# Editing a minibinder against dTDP-4-dehydrorhamnose 3,5-epimerase

The target, dTDP-4-dehydrorhamnose 3,5-epimerase from Pseudomonadota: MKIVETKLKGVVVIEPRVFEDERGFFLETFREDRYADVLGPNLRFVQDNHSRSSRGVLRGLHTQTRKPQGKLVRCISGEVFDVAVDIDPMSETFGQWVGVYLSSEKKNQIYIPPGYAHGFQVISAIADIEYKCTDYYDPGGESGLKWDDPDVDIAWPLSDALLSDKDNALPALFAIGRT

The starting binder, 72 residues in three helices: MLSEEEREVLAEYARMVRRAYKRFAEVLGTEPNEEQIEAHIERARAELRAGGSEEVLRKLRRAVRRGARLLR

The two are predicted to dock like this:
């Protein structure tokens, strides 16, 4: 299992070991003891989610404030550009982002700790994303920021982003400083 | 035990953390995250108690100035 740290504290890329032969492949996509050694001793996933989306679909950027969620994300089929944004106003990396291509071919994962905003854009024809959450979904605590915030300036790979009305209406992170 | 200077800087830092979180909760349309606020304050207090306090004080003062610029 290979771990790649990013410039955002606690945001890491995980590359599981893959066992492969002429019949196919096998990998462990989560193992509590080994993952806790890397991600922290209190790591506990309580909810798993699965989505399927078509090319160009962009979901995000989402955060959950009352029950902050850490997320372990992988692409079961296809490929996405997966993004974490630092939205902690007291952080030295506030407003910075990292993006990672997640794919079924690479079998890689990204862990995004509680308190970041998360989103992704599908770049394959169809993509299936599965992610494990460290706290339950809480609709009363849902929040987020606009995908194309000009001060965050995420380098999304496809120009024709397709978003829900709800996601397209999310606020800009630095709007206070401009009003 | 924290010195008088350490207590003063920590208090100023705590006030800035609360201001920043309140302002950004308003932008995000949600409530300030009290757990994260307390985590920032407790981490700063623990760093001061662990020693190397001149470096920690400079770090906290920089954070306060950065927060002030952000909220202008």
């Amino acid at each position: 299992m290979k771990i790649v740290e990013t410039k955002l504290k606690g945001v890491v890329v995980i590359e599981p070991r893959v066992f492969e032969d002429e019949r196919g492949f096998f990998l462990e996509t989560f193992r509590e003891d080994r993952y806790a050694d890397v991600l922290g001793p209190n790591l506990r996933f309580v909810q798993d989610n699965h989505s399927r989306s078509s090319r160009g679909v962009l979901r995000g950027l989402h955060t959950q404030t009352r029950k902050p969620q850490g997320k372990l994300v992988r692409c079961i089929s296809g490929e996405v550009f997966d993004v974490a944004v630092d939205i902690d106003p007291m952080s030295e990396t506030f407003g910075q982002w990292v993006g990672v291509y997640l794919s079924s071919e690479k079998k890689n994962q990204i862990y995004i700790p509680p308190g970041y905003a998360h989103g992704f854009q599908v770049i394959s024809a169809i993509a299936d994303i599965e992610y494990k959450c460290t706290d339950y979904y809480d609709p009363g605590g849902e929040s987020g920021l606009k995908w194309d915030d000009p001060d965050v300036d995420i380098a999304w790979p496809l120009s024709d982003a397709l978003l829900s009305d709800k996601d397209n209406a999310l606020p800009a992170l630095f709007a206070i400083g401009r009003t | 035990m924290l010195s008088e200077e350490e207590r003063e800087v920590l208090a100023e830092y705590a006030r800035m953390v609360r201001r920043a979180y309140k302002r950004f909760a308003e932008v995000l349309g949600t409530e300030p995250n009290e757990e994260q606020i307390e985590a920032h304050i407790e981490r700063a207090r623990a760093e001061l108690r662990a020693g190397g306090s001149e470096e920690v004080l400079r770090k906290l003062r920089r954070a306060v100035r950065r927060g002030a610029r952000l909220l202008r």

The site on the target includes a loop bearing D88, P89, M90, E92 and F94, a helix running from L173 to G177, and another loop around T65. Every structure and outcome here comes from a computer model's assessment of the interface, not from measurement. Each mutant is made from, and compared with, the best design so far, called the parent sequence.

## The T65 loop and the I176 helix

Binder N33, in the loop after helix 1, hydrogen-bonds to the backbone of target T65. Would you classify the edit N to S at position 33 as affinity-enhancing, affinity-reducing or neutral in the model?

Prediction: Affinity-enhancing, and this mutant becomes the parent sequence. S33 only grazes target T65 and makes no hydrogen bond to it here, so the contacts do not explain the gain.

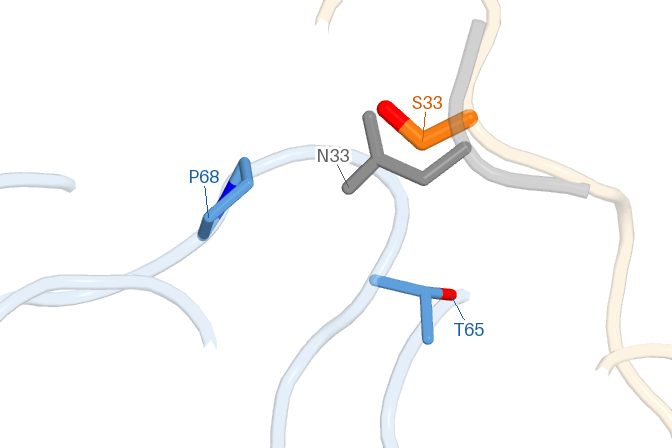
N to S at position 33, with the old side chain gray, the new one orange, and target T65 and P68 blue. Here and below, any dashes link polar atoms that lie close in one sampled model; a bond that most other predictions lack is treated as absent in the text.

In binder helix 1, F24 rests against target I87, P89, F94 and L173, and V27 against target I176. Is the binder expected to bind better or worse after F to R at position 24 and V to E at position 27?

Prediction: Far worse. The binder cannot be placed reliably. Two charges on a nonpolar surface are a likely cause, though their effects cannot be separated.

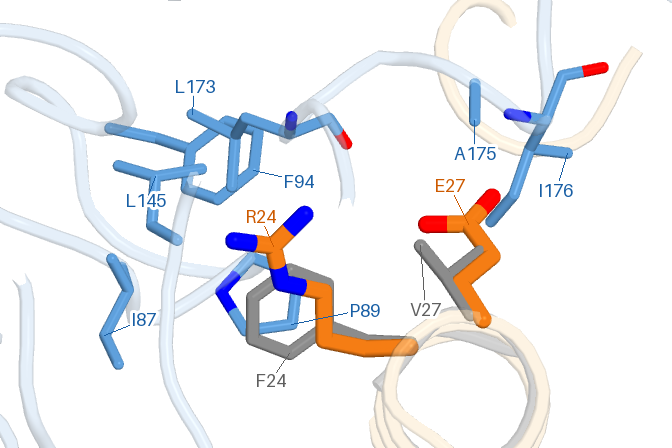
F to R at position 24 and V to E at position 27, overlaid on the earlier pose near target P89, F94 and I176.

## Around M90

Binder M16, in helix 1, lies against target M90. Judge the mutant with M to Y at position 16: does modelled binding drop?

Prediction: Yes, it drops sharply. No dependable pose emerges. A rigid aromatic ring probably fits poorly where flexible methionine can bend around target M90.

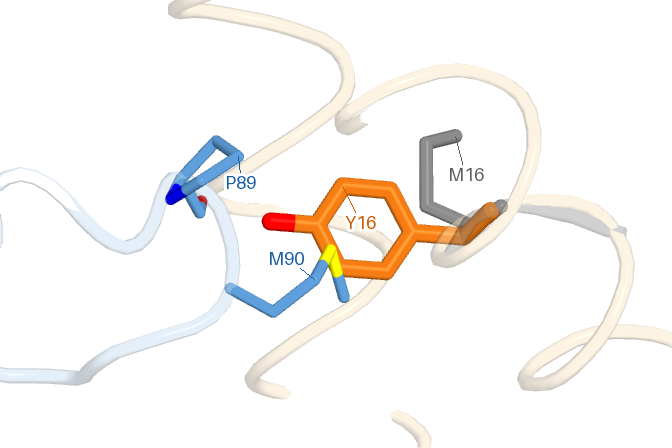
M to Y at position 16, overlaid on the earlier pose beside target P89 and M90.

In binder helix 3, A63 just reaches target M90, while R66 hydrogen-bonds to that residue's backbone and leans on target E92. Do A to H at position 63 and R to Q at position 66 together reduce predicted affinity?

Prediction: Yes, they reduce it greatly. The binder's position becomes uncertain, perhaps through crowding by histidine, loss of arginine's hydrogen bond, or both.

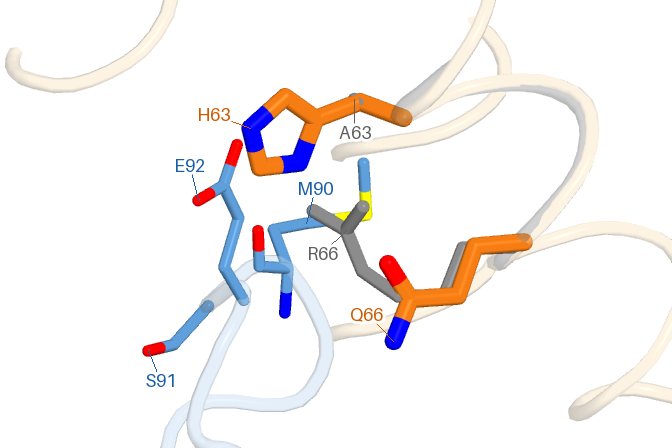
A to H at position 63 and R to Q at position 66, overlaid on the earlier pose near target M90, S91 and E92.

Binder V17, in helix 1, also touches target M90. Is computed binding diminished by V to D at position 17?

Prediction: Yes, severely diminished. The model finds no convincing arrangement, plausibly because aspartate would have to shed water beside a nonpolar side chain that cannot offset its charge.

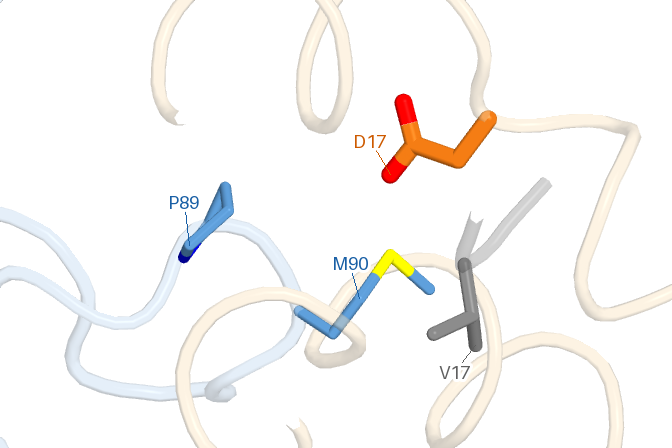
V to D at position 17, overlaid on the earlier pose beside target P89 and M90.

Return to binder M16 and its contact with target M90. Is M to I at position 16 predicted to be affinity-enhancing, affinity-reducing or neutral?

Prediction: Affinity-reducing. I16 still meets target M90, but binder F24 loses touch with target I87. Since tyrosine also fares poorly, the position seems to favor methionine's long, unbranched shape over hydrophobicity alone.

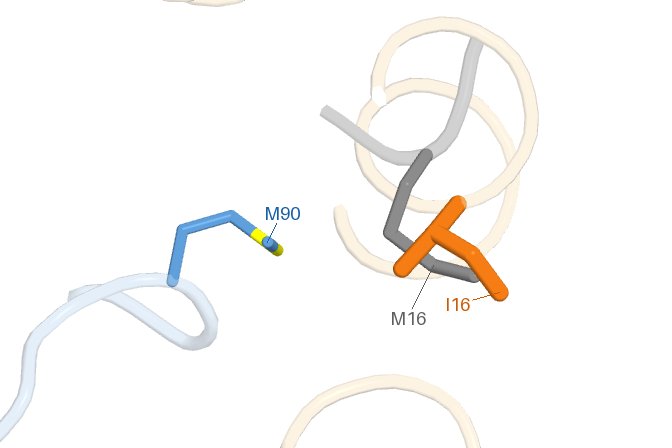
M to I at position 16, next to target M90.

Binder R23, in helix 1, lies along target I176, and binder R66 engages target M90 and E92. Should the modelled binder bind better or worse after R to I at position 23 and R to F at position 66?

Prediction: Much worse. There is no trustworthy pose. Phenylalanine cannot supply arginine's hydrogen bond to the target backbone, which may contribute, but neither edit is tested alone.

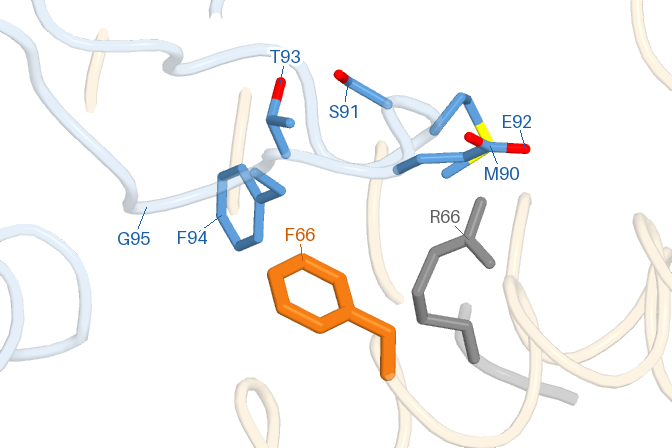
R to F at position 66, near target M90, E92 and F94.

## Binder helix 2 and its neighbors

Binder Q36, in helix 2, makes only glancing contact with target G115. Judge the mutant with Q to M at position 36: does computed binding drop?

Prediction: No, it climbs, and the edit joins S33 in the parent sequence. M36 settles against target P68 and P114, whose nonpolar rings probably suit methionine better than a polar amide. Elsewhere, binder V27 reaches target A175, and binder T30 and S33 gain contact with target T65, while binder F24 leaves target F94.

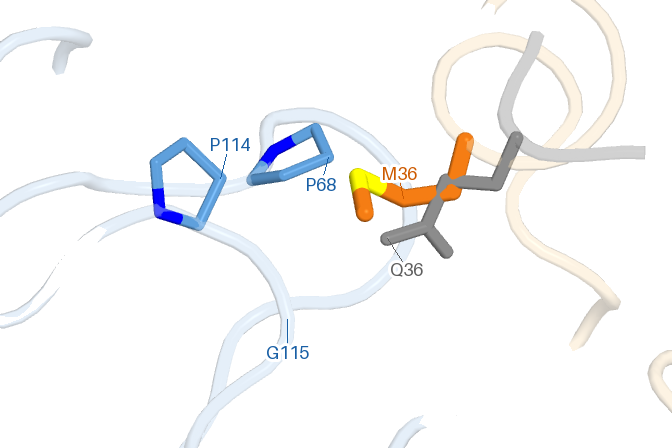
Q to M at position 36, near target P68, P114 and G115.

Binder F24 now touches target I87, P89, L173 and I176, and binder H40, in helix 2, hydrogen-bonds to target D88. Do F to K at position 24 and H to M at position 40 reduce expected affinity?

Prediction: Yes, by a wide margin. K24 hydrogen-bonds to the backbone of target I87 and still touches P89 and I176. M40 meets target M90, but the bond from position 40 to D88 is gone. Losing it, burying lysine's charge, or both could account for the fall.

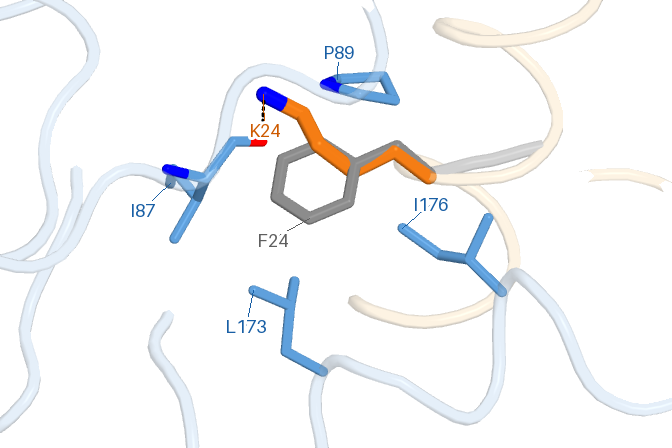
F to K at position 24, among target I87, P89, L173 and I176.

## The end of binder helix 1 and the adjoining loop

Binder L28 only brushes target S143, G144 and P171. Is modelled binding diminished by L to Q at position 28?

Prediction: Yes, diminished. Q28 still skims target G144 and P171, so the contacts explain little. Leucine may help by keeping this edge nonpolar or by steadying its own helix.

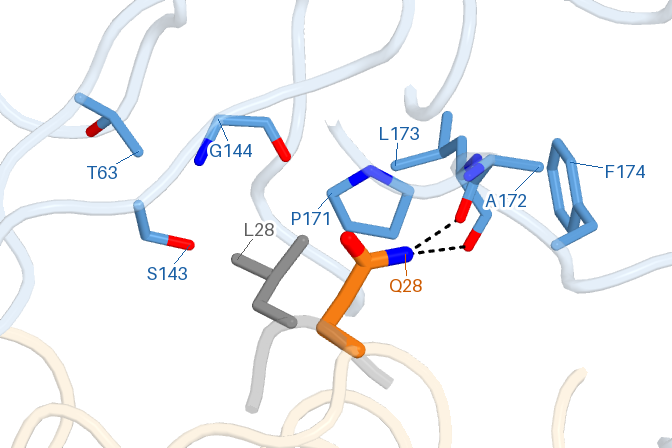
L to Q at position 28, near target S143, G144 and P171.

Binder R23 now hydrogen-bonds to the backbone of target I176. Classify R to S at position 23: is it expected to be affinity-enhancing, affinity-reducing or neutral?

Prediction: Roughly neutral, and the parent sequence keeps R23. S23 has only faint contact with target I176 and T179, which suggests that arginine's hydrogen bond adds little here.

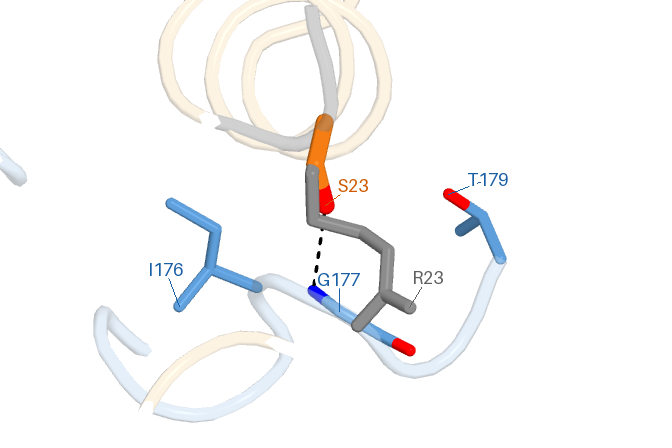
R to S at position 23, beside target I176, G177 and T179.

Binder T30, in the loop, both hydrogen-bonds to and rests on target T65. In the model, would the binder bind better or worse after T to D at position 30?

Prediction: Far worse. D30 keeps both interactions, although binder S33 loses its packing against target T65. That seems too small to explain the result, and a negative charge near target E142 may add to the cost.

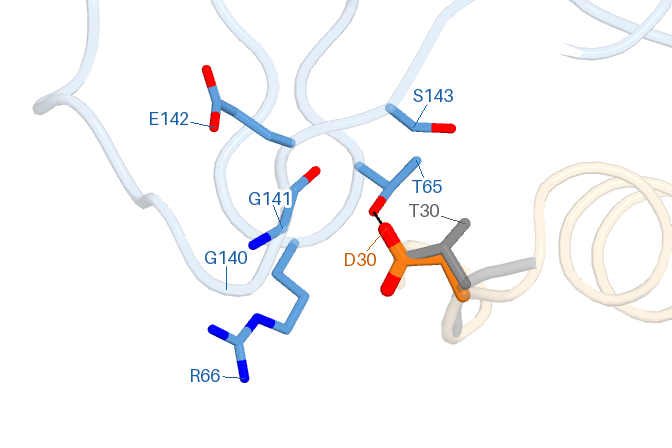
T to D at position 30, near target T65, G141, E142 and S143.

Binder V27 sits against target A175 and I176, while binder S33 now touches target T65 and hydrogen-bonds to its backbone. Judge the mutant with V to F at position 27 and S to T at position 33: does predicted binding drop?

Prediction: Yes, it drops steeply. The binder has no well-defined placement. Both edits add bulk, so crowding is plausible, but either could be responsible.

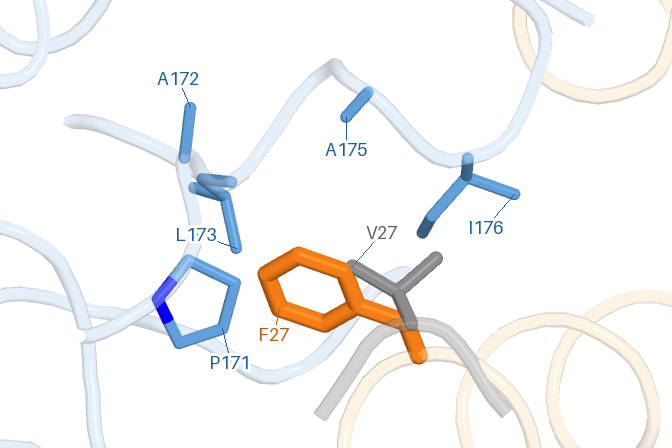
V to F at position 27, near target P171, A175 and I176.

## The M90 loop and its flanks

Binder R66 still hydrogen-bonds to the backbone of target M90 and lies against E92. Does R to Q at position 66, on its own, reduce computed affinity?

Prediction: Yes, it reduces it. Q66 makes no lasting contact with the target, probably because it is too short. The larger loss when this edit accompanies H63 hints that histidine adds harm there, although the parent sequences differ.

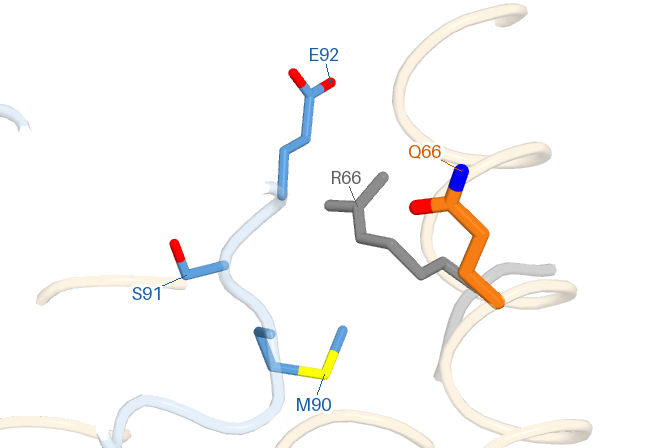
R to Q at position 66, beside target M90, S91 and E92.

Starting from those same arginine contacts, is expected binding diminished by R to H at position 66?

Prediction: Yes, diminished. H66 does not stay in contact with the target, and a new salt bridge from binder R62 to target E92 fails to compensate. Arginine's reach, and perhaps its positive charge, appear to matter at position 66.

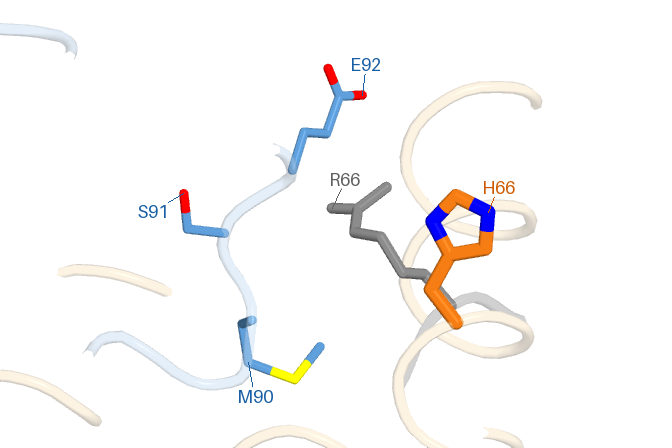
R to H at position 66, beside target M90, S91 and E92.

Binder F24 lies against target I87, P89, L173 and I176, whereas binder A39, in helix 2, has no consistent target contact. Classify the mutant with F to L at position 24 and A to R at position 39: is it affinity-enhancing, affinity-reducing or neutral in the model?

Prediction: Strongly affinity-enhancing, and both edits enter the parent sequence. L24 keeps contact with target P89 and I176, and R39 reaches target P114. Binder L28 now meets target L145 and binder L71 meets target I176, while binder A20 leaves target M90. The smaller leucine may let the helices settle closer while arginine's long chain widens the interface, but neither edit can be credited alone.

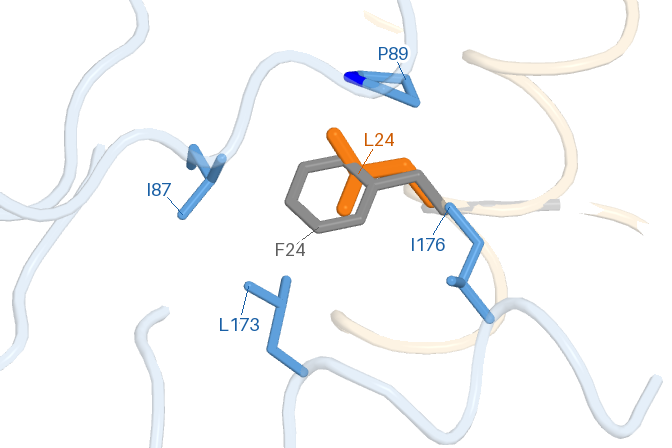
F to L at position 24, among target I87, P89, L173 and I176.

## The whole interface

The best design overall carries S33, M36, L24 and R39. It is predicted to bind far better than the starting binder, with a confidently modelled interface.

Its sequence: MLSEEEREVLAEYARMVRRAYKRLAEVLGTEPSEEMIERHIERARAELRAGGSEEVLRKLRRAVRRGARLLR

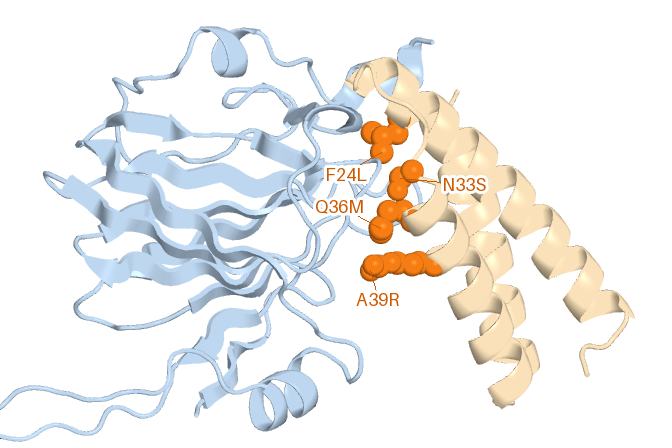
The final complex, with the target pale blue, the binder pale orange, and side chains that differ from the start as orange spheres.

The predictions favor a nonpolar cradle for target P89 and M90, built from binder Y13, M16, V17, A20 and Y21. Position 16 does best with flexible methionine rather than isoleucine or tyrosine, and position 17 with valine rather than aspartate. Around this cradle, binder Y21 and H40 hydrogen-bond to target D88, and position 66 calls for a long arginine that reaches the loop's backbone.

Toward target I176 and L145, the predictions favor medium-sized aliphatic side chains: binder L24, V27 and L28, accompanied by L70 and L71. Binder position 23 tolerates serine. Target P68 and P114 suit methionine at binder position 36, with R39 alongside, though R39 and L24 are supported only as a pair. Beside target T65, the preference is for small, uncharged hydroxyl residues, binder T30 and S33.

The predictions disfavor negative charge at binder positions 17 and 30, glutamine at 28, and shorter replacements at 66. On the less direct evidence of paired edits, they also argue against charge at 24 or 27, added bulk at 27, 33 or 63, and giving up the hydrogen bond at 40.